The target is a histidine kinase from Thermodesulfobacteriota.

Target sequence: MDLFQLREQFSRDGILMCFNGPFSHSIIEEIGIAIRNHLAAENIARMAVQDVFAVYIEMTQNARNYLTRRDISPAEAGSATIVIARRDEFYSVTSGNVILNDDVEQLRTRIDHIKAQAPDELKKLIRQQLRAEVQPGAMGAGIGLMEMAKRASGRLEYSVRPVDGRHSFFTLTAHI

Starting minibinder: MEEIKKELKKAAKGSYMEFKKVLFKLRVKAFKEGNEKALDVLDDFIVDYNPGDFDLEDEIDDLN

The two are predicted to dock like this:
Amino acid sequence: MDLFQLREQFSRDGILMCFNGPFSHSIIEEIGIAIRNHLAAENIARMAVQDVFAVYIEMTQNARNYLTRRDISPAEAGSATIVIARRDEFYSVTSGNVILNDDVEQLRTRIDHIKAQAPDELKKLIRQQLRAEVQPGAMGAGIGLMEMAKRASGRLEYSVRPVDGRHSFFTLTAHI
Amino acid sequence: MEEIKKELKKAAKGSYMEFKKVLFKLRVKAFKEGNEKALDVLDDFIVDYNPGDFDLEDEIDDLN
């Protein structure tokens, strides 16, 4: 690894933070607090700080919950990457994790549907999902994705890249 | 509702993840008890609250 080249890429892309590895609850929380405090100290609009923090939390929880539910261990392929970047007055929060090929089409369909909704419609869909679930603790990918889309005033984008016969790499970016 | 507010305020002093657990636990309880008013208030809160809010306790006090 050439650290100078990495630093130059961070500068070009406006990267403020990058984490790559297994997400524990404590790492997610401590990094989140540091990000919120850093952005607040930069005299940035309070709503933008709140939205970056909220999206960071939902993305990291989404990745962690998926990897746990599908039994994808950190040792095998089960790490996640999160990047927070700034360009001018806009922010992006990007997450990446491995998903099973079997889950790709369902995920595409869900994200495409959510991306098509206006913010007021997203609020209605979240409320519908909450009332439809017998187990309310199922704040699963569907609710988390809608929460992210609601806060991504710029837009929500994704990509899926094949890795091998069983895995693809899923990337999700929220522009704030 | 005052009991729900007290529980949420306690949880708000901890981590966001603990707060989220308590919020959804109270929602499940309201659902099981048939407390439709509390369920509606909590669902509206879940839809609108921002976990990055520095003044979350004030938002909890505003629940009706």

Every structure here is predicted, and the effect of each edit is inferred by computation rather than measured.

The first design makes F24I in the binder's second helix, where Phe24 rests against the target's Leu130. The edit is predicted to be tolerated, ranking about level with the start, which remains the template for further edits. Ile24 has no steady contact with the target, so the ring probably contributes little here.

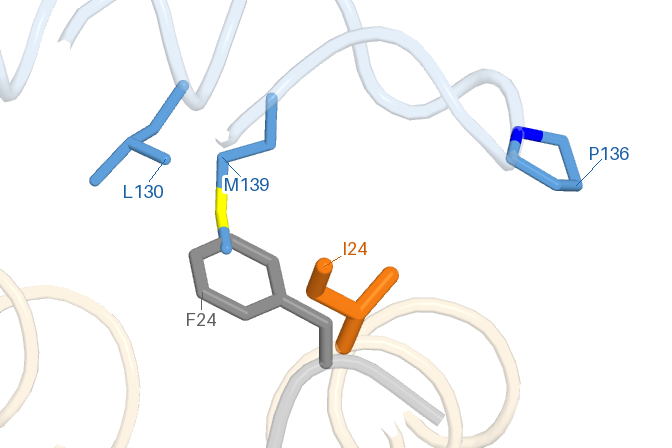
F24I, with the old side chain gray, the new one orange, and target Leu130, Pro136 and Met139 blue. Dashes in these pictures mark polar contacts in a single prediction; a bond that most other predictions lack is treated as absent in the text.

Next comes M17L + F31Y + D43E + Y49M. Met17 lies against target His25, Ile28, Glu29 and Gln61, while Phe31 has no steady partner. Asp43, in the third helix, touches target Leu130 and pairs with Arg131, and loop residue Tyr49 makes a backbone hydrogen bond to target Arg151.

The calculation favors this design, and it becomes the template. Leu17 keeps the same neighbors and adds a backbone hydrogen bond to target Glu29, Tyr31 reaches target Val134 and Gln135, Glu43 bridges target Arg127 as well as Arg131, and Met49 keeps the backbone bond. Broader coverage of the target may explain the gain, but no single edit can be credited.

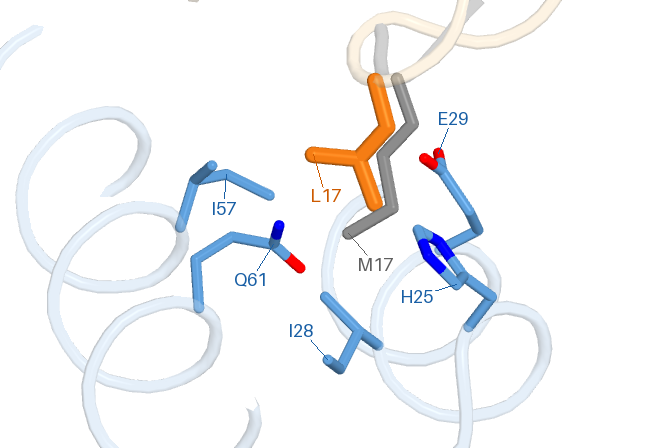
M17L among target His25, Ile28, Glu29, Ile57 and Gln61.

E43D + D44E + I46L alters the third helix, where Glu43 spans target Arg127, Leu130 and Arg131, Asp44 pairs with target Arg127, and Ile46 touches target Leu130. The design ranks lower and is set aside. Glu44 and Leu46 keep their predecessors' contacts, but the shorter Asp43 no longer reaches target Arg127, which is the likeliest cost.

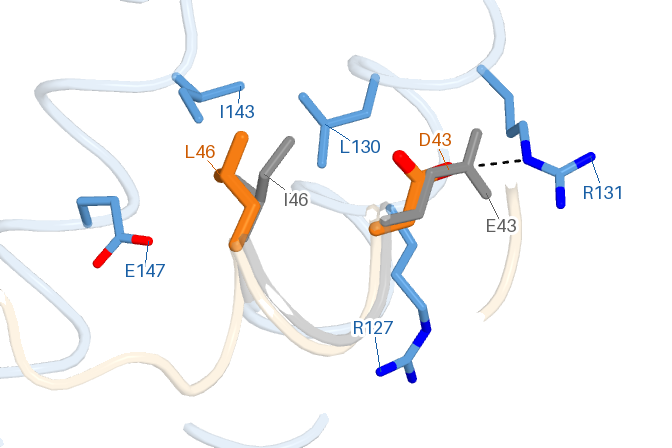
E43D and I46L near target Arg127, Leu130 and Arg131.

In Y31R + D53E + F54L, the outgoing Tyr31 lies along target Val134 and Gln135. In the fourth helix, Asp53 grazes target Gln50 and Phe54 leans on target Arg36 and Ala40. The combination is disfavored by the calculation, so the template stands. Arg31 hydrogen-bonds to the target backbone at Arg131 and Glu133, Glu53 engages target Arg46 and Gln50, and Leu54 keeps only target Arg36. The new polar bonds apparently do not repay the lost aromatic packing.

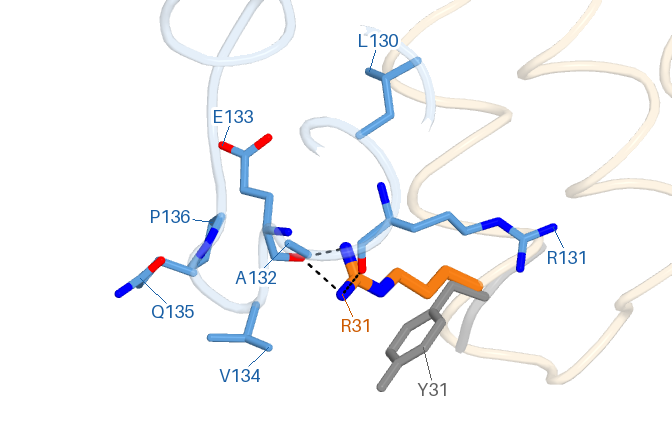
Y31R beside the target stretch from Leu130 to Pro136.

E43L + N50Q + F54D replaces the glutamate bridging target Arg127 and Arg131, a loop asparagine touching target Gln50, and the ring against target Arg36 and Ala40. This is predicted to be advantageous, and all three edits enter the template. Leu43 gives up the salt bridges but still lies against target Arg127, Leu130 and Arg131, plausibly because arginine stems and leucine together offer a nonpolar surface. Binder Gln50 adds a hydrogen bond to target Arg151, and Asp54 pairs with target Arg46, either of which could also help.

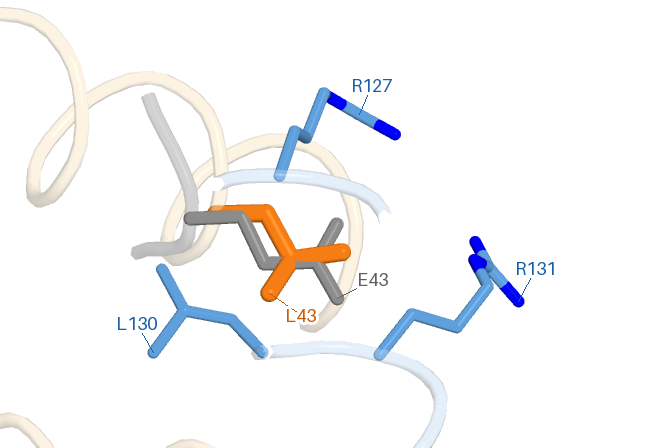
E43L against target Arg127, Leu130 and Arg131.

The next design is L17A + D40S + L43A + Q50R. Leu17 sits among target His25, Glu29, Ile57 and Gln61, Asp40 and Leu43 both engage target Arg127 and Arg131, and binder Gln50 bonds to target Arg151. It ranks far below the template. Ala17 retains only target Glu29, Ala43 retains only target Leu130, and Ser40 trades salt bridges for a hydrogen bond to target Arg131. Arg50 pairs with target Asp51 but brings positive charge close to Arg151. Lost packing and poorer electrostatics probably both contribute.

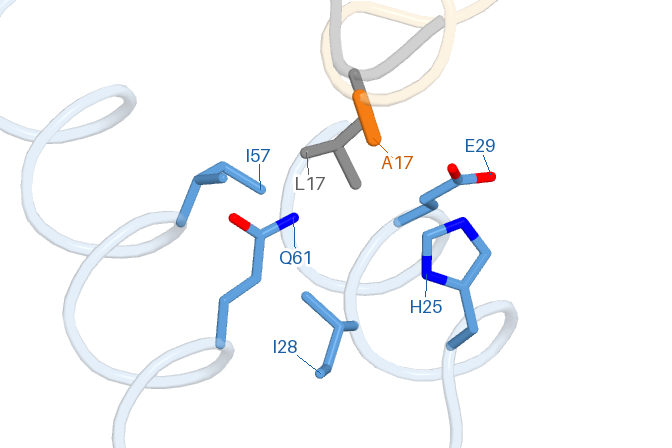
L17A with target His25, Ile28, Glu29, Ile57 and Gln61.

R27F + V28I + Y31E + G52L changes three second-helix residues that touch target Val134, with Arg27 also hydrogen-bonding to the backbone of target Leu130. Gly52, in the loop, just brushes target Arg46. The calculation strongly disfavors the set. Phe27 loses the hydrogen bond, Glu31 turns to target Arg131, and all three helix positions let go of target Val134. Leu52 gains contacts with target Arg36, Val49, Gln50 and Phe53, but these seem not to compensate, and replacing glycine may itself strain the loop.

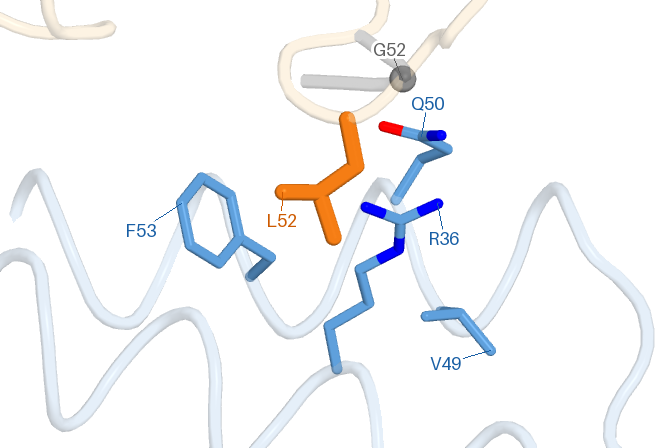
G52L near target Arg36, Val49, Gln50 and Phe53, with the old binder laid onto the new pose.

S15A + L17K + P51Q + D53Q touches two regions. Ser15 hydrogen-bonds to target Glu29 beside Leu17's patch, Pro51 rests on target Phe53 and Ala54, and Asp53 skims target Arg46. The result is predicted to be very damaging and is dropped. The binder cannot be placed reliably, so there are no new contacts to read. A charge in Leu17's partly nonpolar site and the loss of proline's rigidity are plausible causes.

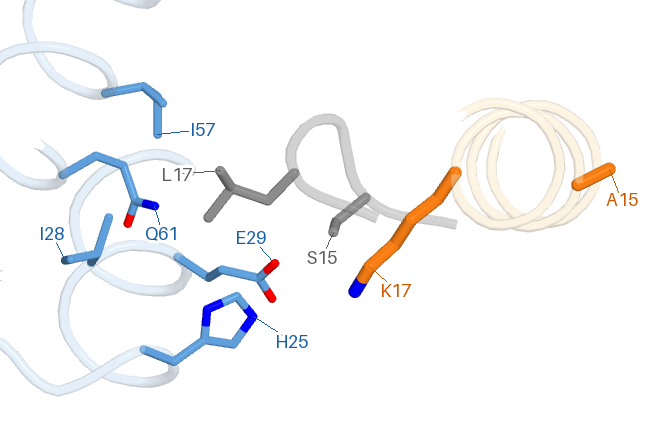
L17K and S15A laid onto the earlier design's pose, near target His25, Ile28, Glu29, Ile57 and Gln61.

L17R + R27Y + D40E + Q50K revisits Leu17's patch, Arg27's bond to the target backbone, Asp40's salt bridges and binder Gln50's bond to target Arg151. This design ranks far lower, leaving the template unchanged. Arg17 holds only target His25, Tyr27 keeps its packing without the hydrogen bond, and Lys50 shifts to target Met47, while Glu40 preserves the salt bridges. Position 17 seems to need a sizable nonpolar side chain, although it has never changed alone.

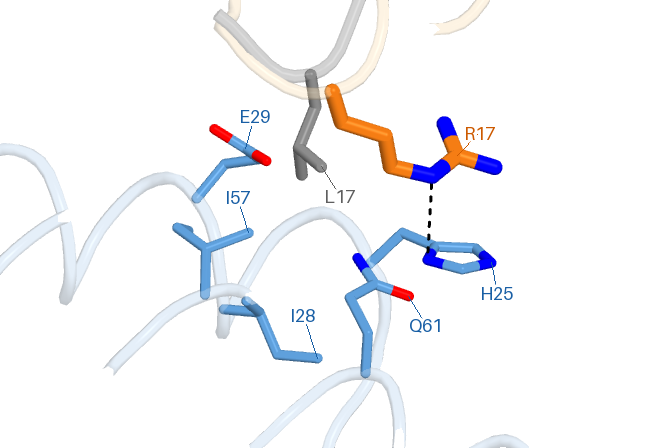
L17R with target His25, Ile28, Glu29, Ile57 and Gln61.

E59Q neutralizes a fourth-helix glutamate that has no steady target contact. It ranks higher and is carried forward. Gln59 makes no steady contact either, but binder Asp55 now engages target Arg46 and Gln50, and Pro51 gains a backbone hydrogen bond to target Arg36. The effect looks indirect, perhaps a resettling of this acidic helix and the preceding loop.

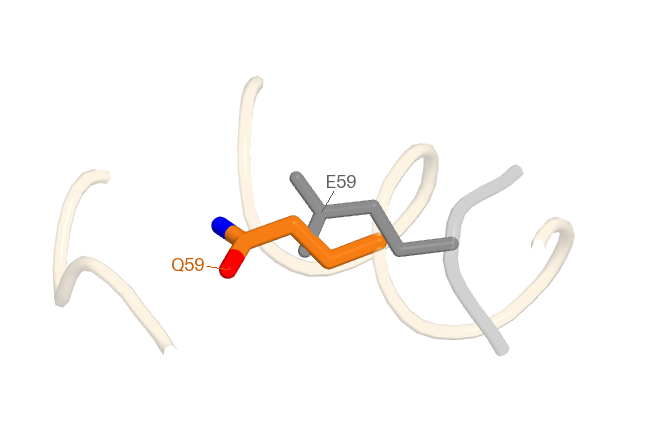
E59Q, with no target residue close enough to be drawn.

L43E puts glutamate back where leucine lies across target Arg127, Leu130 and Arg131. The reversal is disfavored, and leucine stays. Glu43 forms a salt bridge with target Arg131 but leaves Arg127, to which binder Asp40 also loses its backbone hydrogen bond. This isolated comparison suggests that nonpolar packing serves better here than another charge pair, despite the basic surroundings.

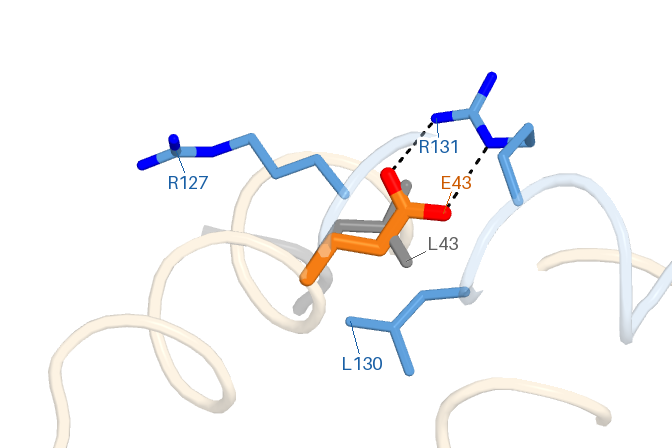
L43E beside target Arg127, Leu130 and Arg131.

A12L enlarges a first-helix alanine with no steady partner on the target. The edit is predicted to be advantageous and joins the template. Leu12 also stays off the interface. Elsewhere, binder Gly52 gains a backbone hydrogen bond to target Gln50, and binder Asp53 loses a salt bridge to target Arg36. These contacts do not clearly explain the gain, which might come from packing within the binder.

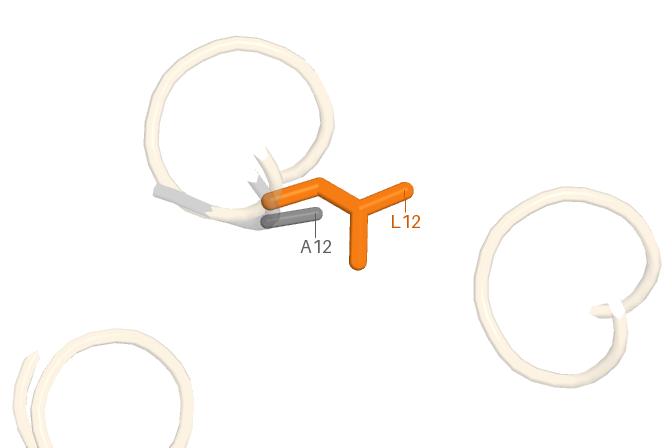
A12L, with no target residue near enough to show.

V47S changes a third-helix valine that sits against target Lys123 and Arg127 and makes a backbone hydrogen bond to Lys150. It ranks lower, so valine is retained. Ser47 keeps the backbone bond and target Lys123 but loses Arg127, again suggesting that this arginine's stem suits a nonpolar neighbor.

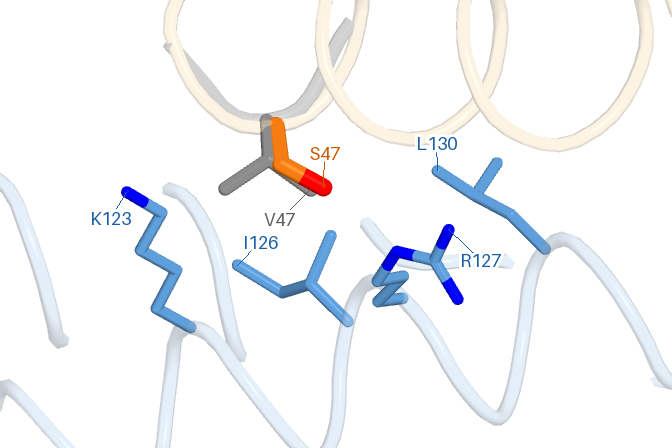
V47S near target Lys123, Ile126, Arg127 and Leu130.

In E36K + L39Y + D55P, the original Glu36 pairs with target Arg131, Leu39 grazes the same arginine, and Asp55 bonds to target Arg46 and Gln50. The design is strongly disfavored and is not kept. Lys36 has no steady partner, Tyr39 and Pro55 make only glancing contacts, and binder Arg27 and Tyr31 lose some packing. The missing salt bridges are a likely cause, and proline may also disturb the fourth helix.

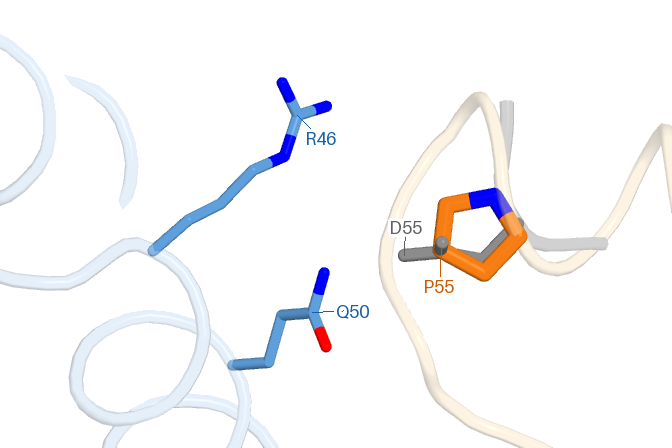
D55P beside target Arg46 and Gln50.

Y31F removes the hydroxyl from the ring lying along target Val134 and Gln135. The calculation is essentially indifferent, and the template keeps tyrosine. Phe31 makes the same contacts, so the ring appears to do the work.

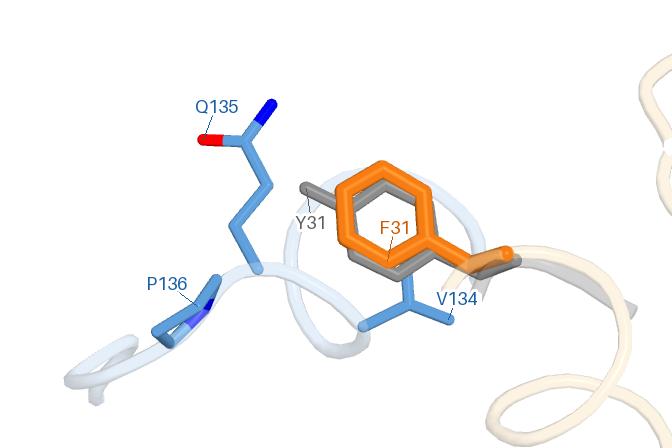
Y31F with target Val134, Gln135 and Pro136.

R27K swaps the arginine that bonds to the backbone of target Leu130 and lies against both Leu130 and Val134. The swap is predicted to be damaging, and arginine stays. Lys27 hydrogen-bonds to the target backbone at Leu130 and Glu133 but loses the packing, and binder Tyr31 slips off target Gln135. Charge alone seems insufficient, with arginine's broad, flat end probably supplying useful surface.

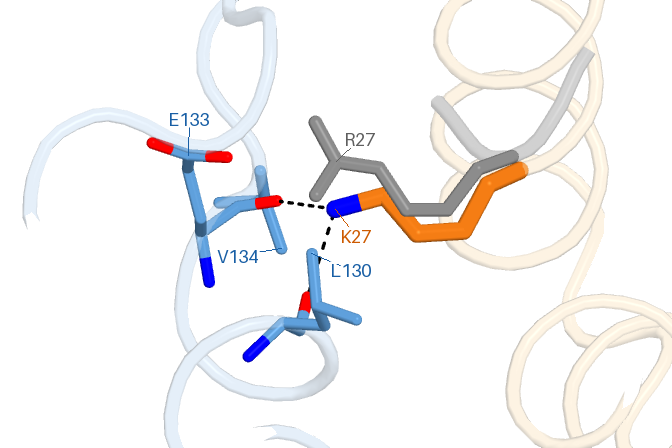
R27K near target Leu130, Glu133 and Val134.

The best design overall carries A12L + M17L + F31Y + D43L + Y49M + N50Q + F54D + E59Q. It ranks far higher than the start, and its interface is predicted with confidence.

Final sequence: MEEIKKELKKALKGSYLEFKKVLFKLRVKAYKEGNEKALDVLLDFIVDMQPGDDDLEDQIDDLN

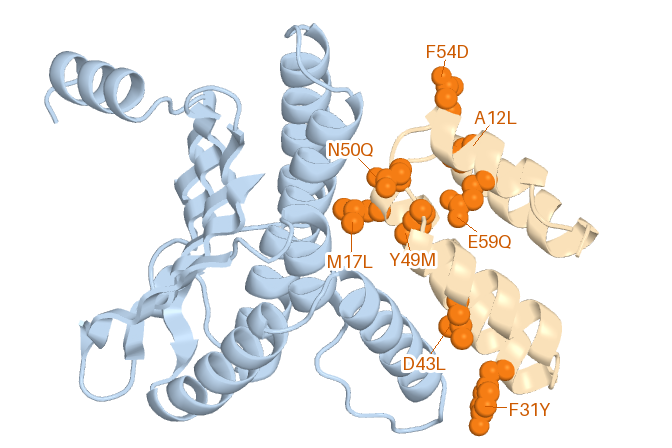
The final complex, with the target pale blue, the binder pale orange, and side chains that differ from the start as orange spheres.

Against this target, the predictions favor a nonpolar center with acidic edges along the third helix. Binder Leu43, Ile46 and Val47 cover target Leu130 and the stems of Lys123, Arg127 and Arg131, while acids at binder positions 36, 40, 44 and 48 meet those charges. Single edits support leucine over glutamate at 43 and valine over serine at 47. In the second helix, they support arginine over lysine at 27 and allow either tyrosine or phenylalanine at 31, both positions lying against target Val134. Position 24 tolerates isoleucine.

Combined edits suggest, less firmly, a sizable nonpolar residue at binder position 17, glutamine at 50 for target Arg151, and aspartate at 55 for target Arg46. Away from the interface, binder Leu12 and Gln59 are each favored. The predictions argue against small or positive residues at 17, stripping the acids that face the target's arginines, and trading the packing at 27, 31, 43 or 47 for polar contacts.